# Designing a minibinder for a Nitrososphaera oligoketide cyclase/lipid transport protein

Target sequence: MTTINASRKVQAPLDRVWEIIADVDSEPKYYPGLNSVRNISTNGNVIEREVTVGFRNSHGKQTVMLNPKRSVEVIMREGVMTGKRTVTLTPLDGGTATKIDISWDIEVPGVPVLFRGNVKNNIAKGTEEALERIARATQ

Starting binder: NNSDEPYGFTEEELRVIFEAVKEANDNIISVDPKTGIATDADGNVFDLRKLLPKEAEAMLQYIIDEFEEEGLDEDILDKLIDIYDELRASQ

Backbone model:
Amino acid sequence: MTTINASRKVQAPLDRVWEIIADVDSEPKYYPGLNSVRNISTNGNVIEREVTVGFRNSHGKQTVMLNPKRSVEVIMREGVMTGKRTVTLTPLDGGTATKIDISWDIEVPGVPVLFRGNVKNNIAKGTEEALERIARATQ
Amino acid sequence: NNSDEPYGFTEEELRVIFEAVKEANDNIISVDPKTGIATDADGNVFDLRKLLPKEAEAMLQYIIDEFEEEGLDEDILDKLIDIYDELRASQ
């Protein structure tokens, strides 16, 4: 299991940041390598979806759990990548700023061992880019 | 040293594979062309001559699939595809 973490403080209230991250259908705009999202079903704050990722144009199935104004959890089942990505929001500066934490806890069983470091580094870079894109969207 | 292994690569095939690994994997900082010892940016060391008998099909397929459009010299890619096809035919 590999853990990847990234953080960013944005000058926006938590409710504004939540509007951006809770719109999970728009995640391809923010995460490099996530090519498409297709929702299979939605039940309250739980979404079952199919995605395509740019590694080998691979299909994946995911469960997305929204915890309003707190976090978005994405559970990735079987395939090239398995595990969990969590986005967590923390209010800062009396509510005028927000800390965004993105945490991956994953395995990449479809990737040869020699290339797992390469993939891990690409996910880390893509996560920093996602934080930057989210921050820009709050402006 | 390939008599008891599932598939043995010629020295020329190994040279092509080592070049492809170095070109395709930007986390690898060096590959010794004689020994097949690779070092990555995280300080990990891989002995490619020991790794290939175990993972060759998956590794060659990965490199070809990920870099067939861009990221490898076309001559290296063509040779790698030939090696991969021979490996698959041997099974």
């Amino acid at each position: 299991m590999t853990t990847i973490n990234a953080s960013r403080k944005v000058q926006a209230p938590l409710d504004r940041v939540w509007e951006i991250i809770a719109d999970v259908d728009s995640e391809p705009k923010y995460y490099p390598g996530l090519n498409s999202v297709r929702n299979i079903s939605t039940n309250g704050n739980v979404i079952e979806r199919e995605v395509t990722v740019g590694f080998r144009n691979s299909h994946g199935k995911q469960t997305v759990m929204l915890n309003p104004k707190r976090s978005v959890e994405v559970i990735m089942r079987e395939g090239v990548m398995t595990g969990k990505r969590t986005v967590t929001l923390t209010p800062l500066d009396g509510g005028t700023a927000t800390k965004i934490d993105i945490s991956w806890d994953i395995e990449v069983p479809g990737v040869p061992v020699l290339f797992r470091g390469n993939v891990k580094n690409n996910i880390a870079k893509g996560t920093e880019e996602a934080l930057e894109r989210i921050a820009r969207a709050t402006q | 040293n390939n008599s008891d292994e599932p598939y043995g690569f010629t020295e020329e095939e190994l040279r092509v594979i080592f070049e492809a690994v170095k070109e395709a994997n930007d986390n690898i900082i060096s590959v010794d062309p004689k020994t097949g010892i690779a070092t990555d940016a995280d300080g990990n060391v891989f002995d490619l001559r020991k790794l290939l008998p175990k993972e060759a099909e998956a590794m060659l397929q990965y490199i070809i699939d990920e870099f067939e459009e861009e990221g490898l010299d076309e001559d290296i890619l063509d040779k790698l595809i030939d090696i991969y096809d021979e490996l698959r035919a041997s099974q």

All structures and binding effects described here come from computation, not experiment.

## F46→N + E55→T

Problem: Binder F46, on a strand, packs against target L114, while binder E55 grazes target P112 and V113. What do these mutations do?

Solution: Computed binding goes down, so the starting design remains the reference. N46 still meets target L114, but T55 makes no steady contact and binder D26 loses its hydrogen bond to target N118. A small polar amide probably covers leucine less well than an aromatic ring.

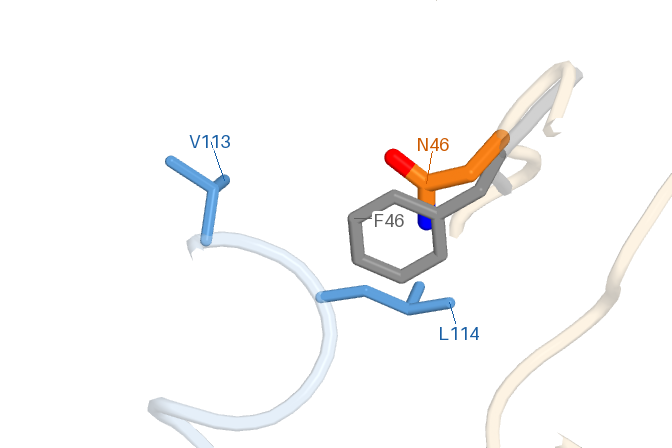
F46→N beside target V113 and L114, with the old side chain gray, the new one orange and target residues blue. Here and below, any dashes link polar atoms that lie close in one sampled model; the discussion ignores those that don't recur across predictions.

## N27→R + E69→Q

Problem: Binder loop residue N27 lies against target G117 and N118; E69, in helix 2, has no steady contact. How does this variant fare?

Solution: Computed binding goes up, and this becomes the reference. R27 reaches target N118 and N121, Q69 meets target F55, and binder Y62 gains a backbone hydrogen bond with target R56. Arginine's length and the neutral amide beside a ring could each help.

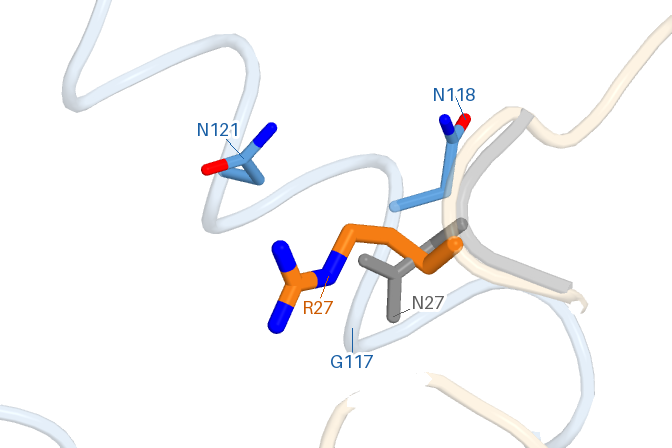
N27→R with target G117, N118 and N121.

## Y62→R + Q69→E

Problem: Binder Y62, in helix 2, packs against target R56, V111, P112 and F115, while Q69 touches target F55. What happens when both become charged?

Solution: Computed binding goes down sharply, and no reliable complex is predicted. Arginine probably replaces the ring poorly among these largely nonpolar neighbors, though E69 may contribute.

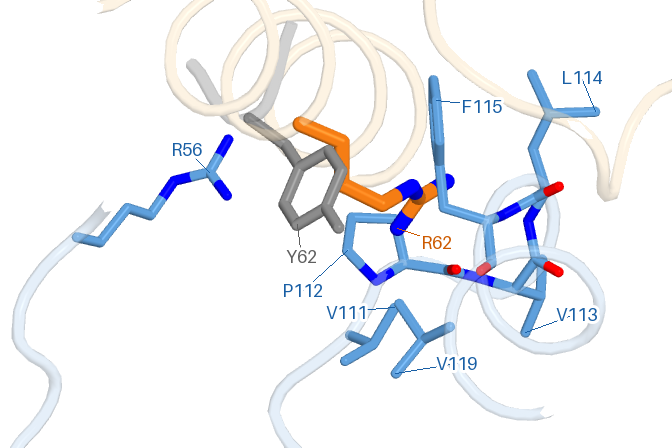
Y62→R, overlaid on the reference pose, with target R56, V111, P112 and F115.

## Y62→D + Q69→E

Problem: What if binder Y62, spanning target R56 to F115, becomes aspartate instead, with the same mutation beside target F55?

Solution: Computed binding again falls steeply, without a trustworthy pose. Both charges at position 62 fare badly, suggesting that the ring matters, but the shared Q69→E clouds the comparison.

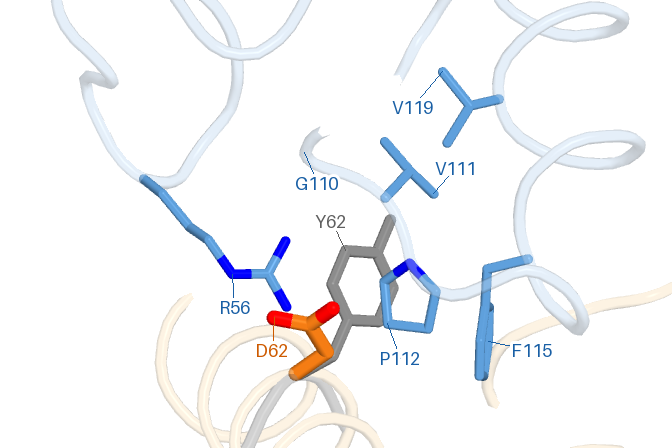
Y62→D, overlaid on the reference pose, with target R56, V111, P112 and F115.

## I28→M + A58→G + I63→L

Problem: Binder loop residue I28 touches target L114; in helix 2, A58 brushes target P112 and I63 packs on target F115. What follows from these substitutions?

Solution: Computed binding goes down. L63 keeps its contact, but M28 loses its own, and binder N25 and D26 lose their hydrogen bonds to the target. The loop appears to rearrange, and glycine may also loosen the helix.

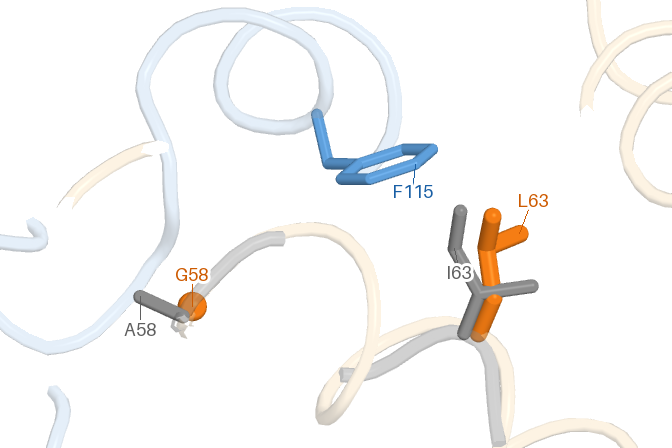
I63→L and A58→G with target F115.

## Y62→D + E70→L

Problem: Binder Y62 lies against target R56, V111, P112 and F115, whereas E70, also in helix 2, has no steady partner. How does this pairing do?

Solution: Computed binding drops a long way, and the binder cannot be placed with confidence. Q69 is intact this time, which points to the missing tyrosine as the common cause.

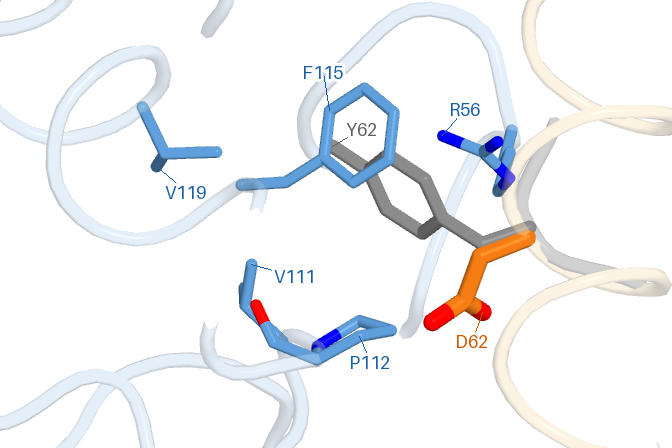
Y62→D, overlaid on the reference pose, with target R56, V111, P112 and F115.

## D26→S + Q69→L

Problem: Binder loop residue D26 hydrogen-bonds to target N118, and Q69 rests on target F55. What do serine and leucine bring?

Solution: Computed binding goes down. Both contacts survive, but binder R27 leaves target N121 and binder Y62 loses its backbone bond to target R56. Removing the negative charge near target K125 may also cost something.

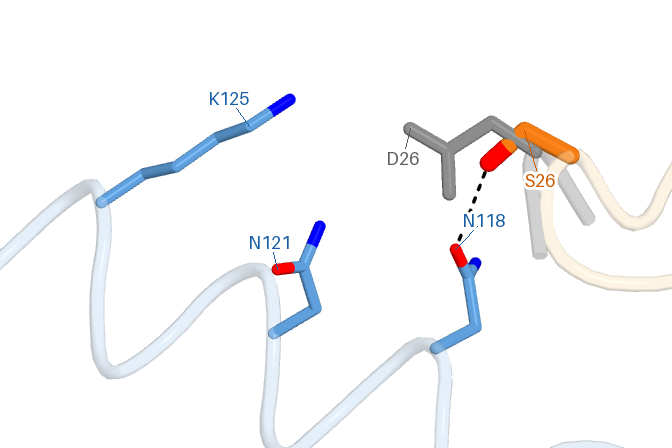
D26→S with target N118, N121 and K125.

## E23→A + A24→I

Problem: In binder helix 1, E23 has no steady contact and A24 touches target F115. What is the effect of changing both?

Solution: Computed binding goes up, and both mutations join the reference. I24 packs on target F115, plausibly covering more of the ring than alanine can, while A23 stays out of contact. Binder Q69 also gains hydrogen bonds to the backbone of target G54 and R56.

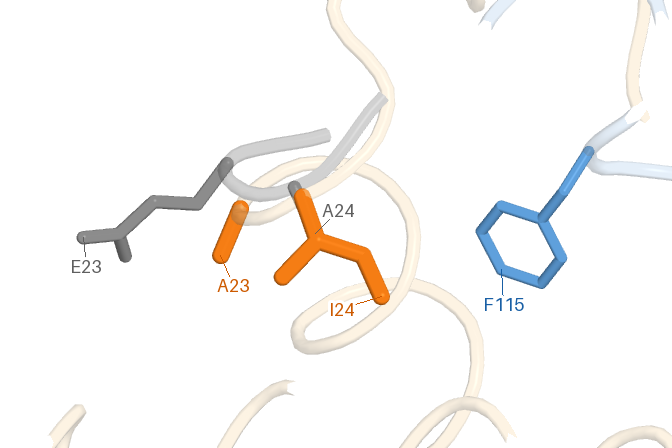
A24→I and E23→A with target F115.

## L48→E + I63→M

Problem: Binder loop residue L48 only skims target L114, while I63 packs against target F115. How does the complex respond?

Solution: Computed binding goes down heavily, leaving no dependable pose. A charge near target L114 may be unfavorable, or L48 may support the binder's own fold; the methionine's share is unknown.

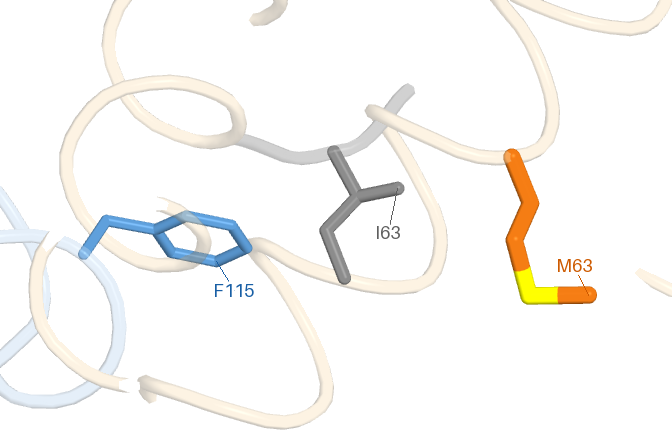
I63→M, overlaid on the reference pose, with target F115.

## I24→V + Y62→E

Problem: Binder I24 touches target F115, and Y62 now contacts target F55, R56, V111, P112 and F115. What do valine and glutamate do here?

Solution: Computed binding goes down sharply. V24 still touches target F115, and E62 forms a salt bridge with target R56 but loses target V111. Binder D26 also loses a salt bridge with target K125. The new charge pair apparently cannot make up for reduced packing.

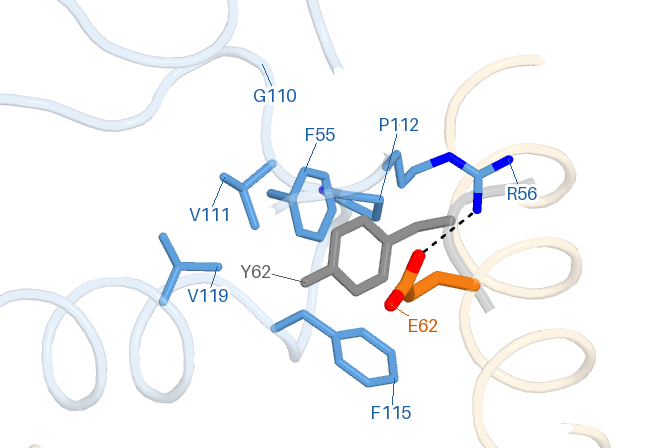
Y62→E with target F55, R56, V111, P112 and F115.

## N25→A + A58→G + Q69→T

Problem: Binder loop residue N25 hydrogen-bonds to the target L114 backbone and touches target F115 and N118. Binder A58 grazes target P112, and Q69 bonds to the target G54 and R56 backbone. What happens when all three shrink?

Solution: Computed binding falls far, with no convincing complex. Alanine cannot form asparagine's side-chain hydrogen bonds, a plausible cause that cannot be separated from the other mutations.

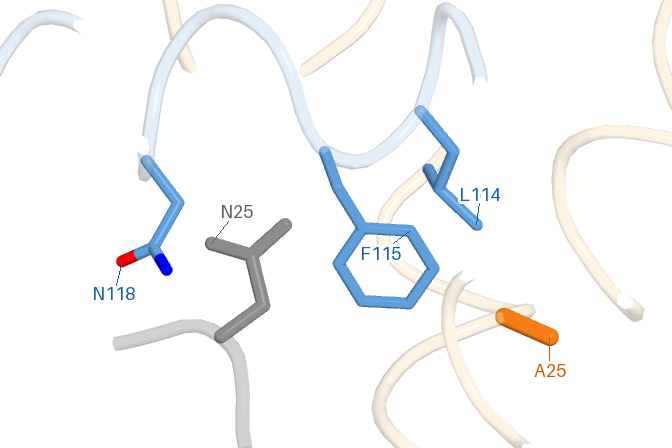
N25→A, overlaid on the reference pose, with target L114, F115 and N118.

## A38→V + Q69→E

Problem: Binder A38, on a strand, has no steady contact, while Q69 bonds to the backbone of target G54 and R56. What does this combination do?

Solution: Computed binding holds about level, and the reference stays. V38 just reaches target L114, and E69 packs on target R56 without the hydrogen bonds. A new salt bridge from binder E66 to target R56 may compensate, or those bonds may matter little.

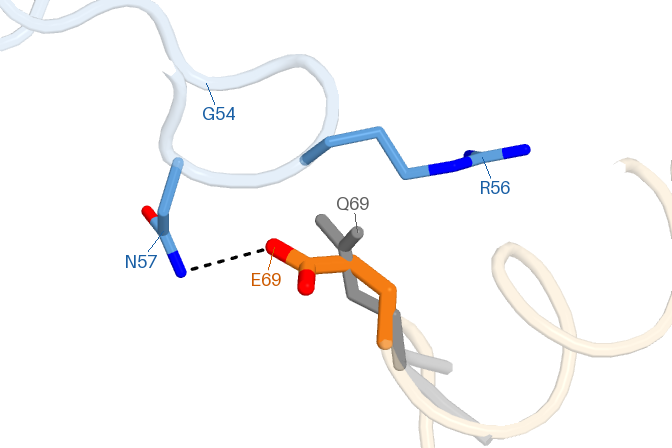
Q69→E with target G54, R56 and N57.

## R27→E + I63→L

Problem: Binder R27 lies along target N118 and N121, and I63 meets target F115. What comes of a charge reversal plus a change in branching?

Solution: Computed binding goes down markedly. L63 keeps its contact, but E27 hardly reaches the target, and the salt bridge between binder D26 and target K125 disappears. Arginine's reach probably helps seat this loop, although L63 may share the blame.

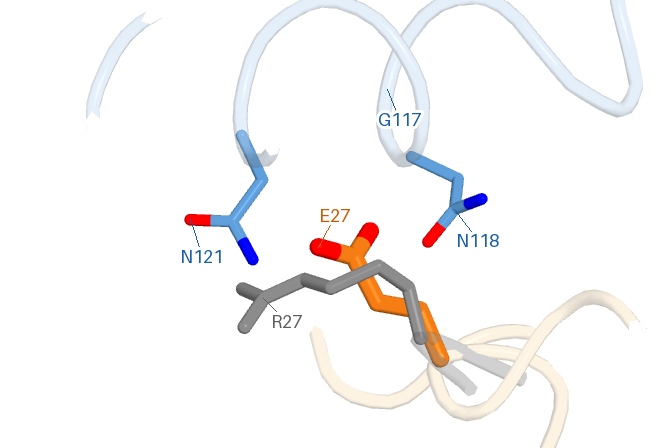
R27→E with target G117, N118 and N121.

## V21→F + L48→Q + Q69→R

Problem: Binder V21, in helix 1, packs on target L114 and F115, L48 brushes target L114, and Q69 bonds to the target backbone. How do these replacements fare?

Solution: Computed binding plunges, and no pose is credible. Phenylalanine may crowd the site, glutamine removes nonpolar surface, and arginine could repel target R56; none is tested alone.

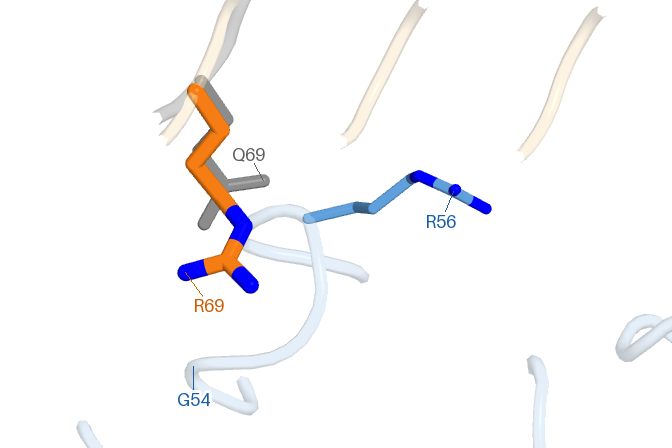
Q69→R, overlaid on the reference pose, with target G54 and R56.

## N1→M + Y62→M

Problem: Binder N1, at the chain's start, has no steady contact, whereas Y62 bridges the target's F55 and F115 regions. What does methionine do in each place?

Solution: Computed binding goes down steeply. M1 stays out of contact, and M62 keeps most of tyrosine's partners but loses target V111. The bridge from binder D26 to target K125 also goes. Hydrophobicity alone seems insufficient at 62, where a broad, rigid ring probably fits better.

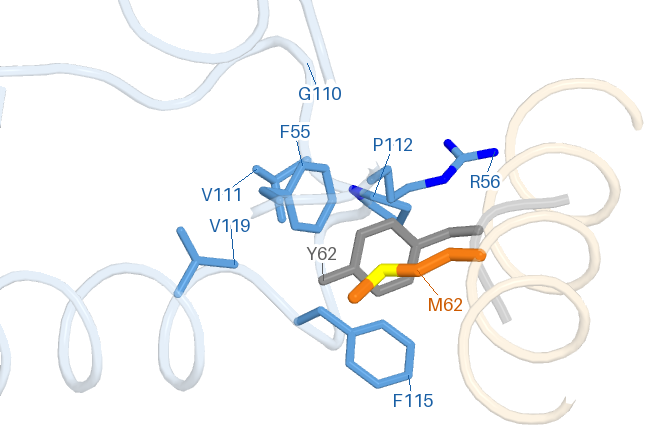
Y62→M with target F55, R56, V111, P112 and F115.

## F46→Y + Q69→R

Problem: Binder F46 rests on target L114, and Q69 bonds to the target G54 and R56 backbone. What do an added hydroxyl and a positive charge do?

Solution: Computed binding goes down. Y46 touches target V113 as well as L114, but R69 loses the hydrogen bonds and only grazes target F55. Repulsion from target R56 or a hydroxyl among nonpolar neighbors could be responsible.

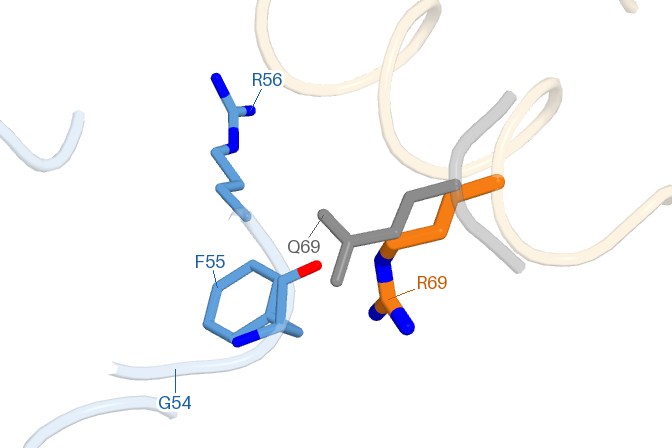
Q69→R with target G54, F55 and R56.

## R27→A + L48→D + Q69→R

Problem: Binder R27 contacts target N118 and N121, L48 skims target L114, and Q69 bonds to the target backbone. What results from replacing all three?

Solution: Computed binding goes down greatly, and the pose becomes unreliable. The previous variant keeps a pose with R69, so the shortened side chain at 27 or the charge at 48 probably adds to the damage.

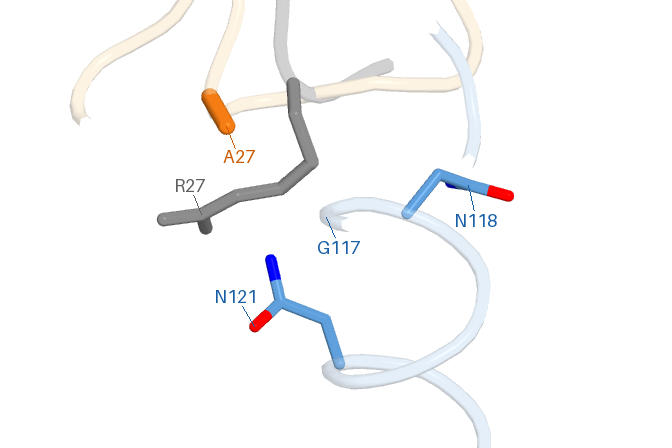
R27→A, overlaid on the reference pose, with target G117, N118 and N121.

## E66→Q + Q69→A + E74→K

Problem: Binder E66, in helix 2, only lightly touches target F55 and R56, Q69 bonds to the nearby target backbone, and E74, in helix 3, has no steady contact. How does this set perform?

Solution: Computed binding goes up substantially, making this the reference. Q66 and A69 both pack on target F55, so the backbone bonds prove dispensable here. A neutral amide and a small methyl group may let the ring settle closer. K74 makes no steady contact, though an indirect contribution is possible.

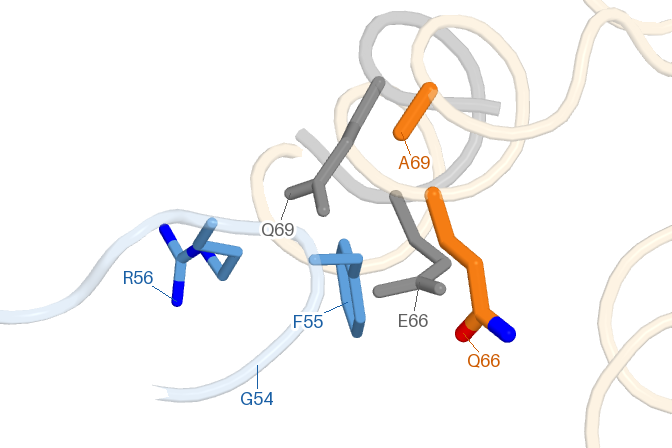
Q69→A and E66→Q with target G54, F55 and R56.

## D65→E + A69→L

Problem: In binder helix 2, D65 packs on target F55 and forms a salt bridge with target R56, while A69 touches target F55. What happens when both lengthen?

Solution: Computed binding goes down sharply. E65 keeps the bridge and L69 touches both target residues, but binder positions 62, 65 and 66 lose contact with target F55. The extra bulk may push this target loop away.

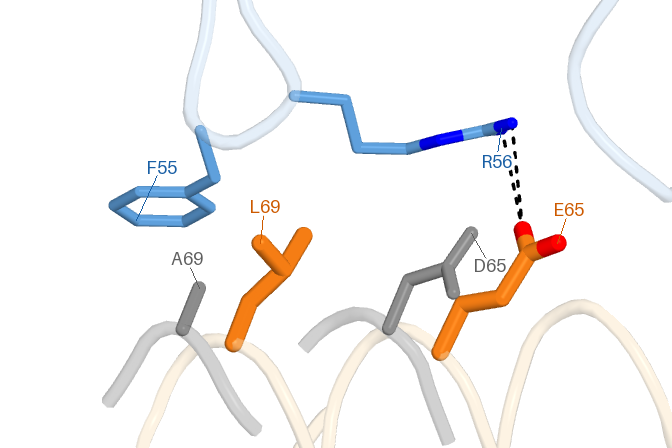
A69→L and D65→E with target F55 and R56.

## What the target wants from a binder

The best design carries E23→A + A24→I + N27→R + E66→Q + E69→A + E74→K, and its computed binding is far above the start's.

Final binder: NNSDEPYGFTEEELRVIFEAVKAINDRIISVDPKTGIATDADGNVFDLRKLLPKEAEAMLQYIIDQFEAEGLDKDILDKLIDIYDELRASQ

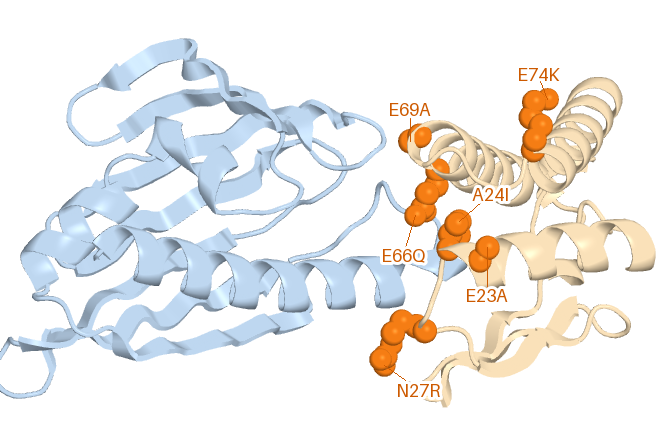
The final complex, with the target pale blue, the binder pale orange and side chains that differ from the start as orange spheres.

The predictions favor nonpolar cover for target L114 and F115, supplied by binder V21, I24, F46 and I63. Binder Y62 links that patch to target F55 and R56, and every variant replacing it, whether with a charge or with methionine, does far worse.

Along the target helix, they favor a polar binder loop: N25 bonding to the target L114 backbone, D26 pairing with target N118 and K125, and a long R27 reaching target N121. At target F55 and R56, they favor a short acidic binder D65, a neutral Q66 and a small A69.

Variants with polar residues at binder position 48, or leucine or arginine at 69, consistently lose computed binding, so these choices look best avoided. Because mutations always come in groups, these preferences remain inferences, best supported for Y62.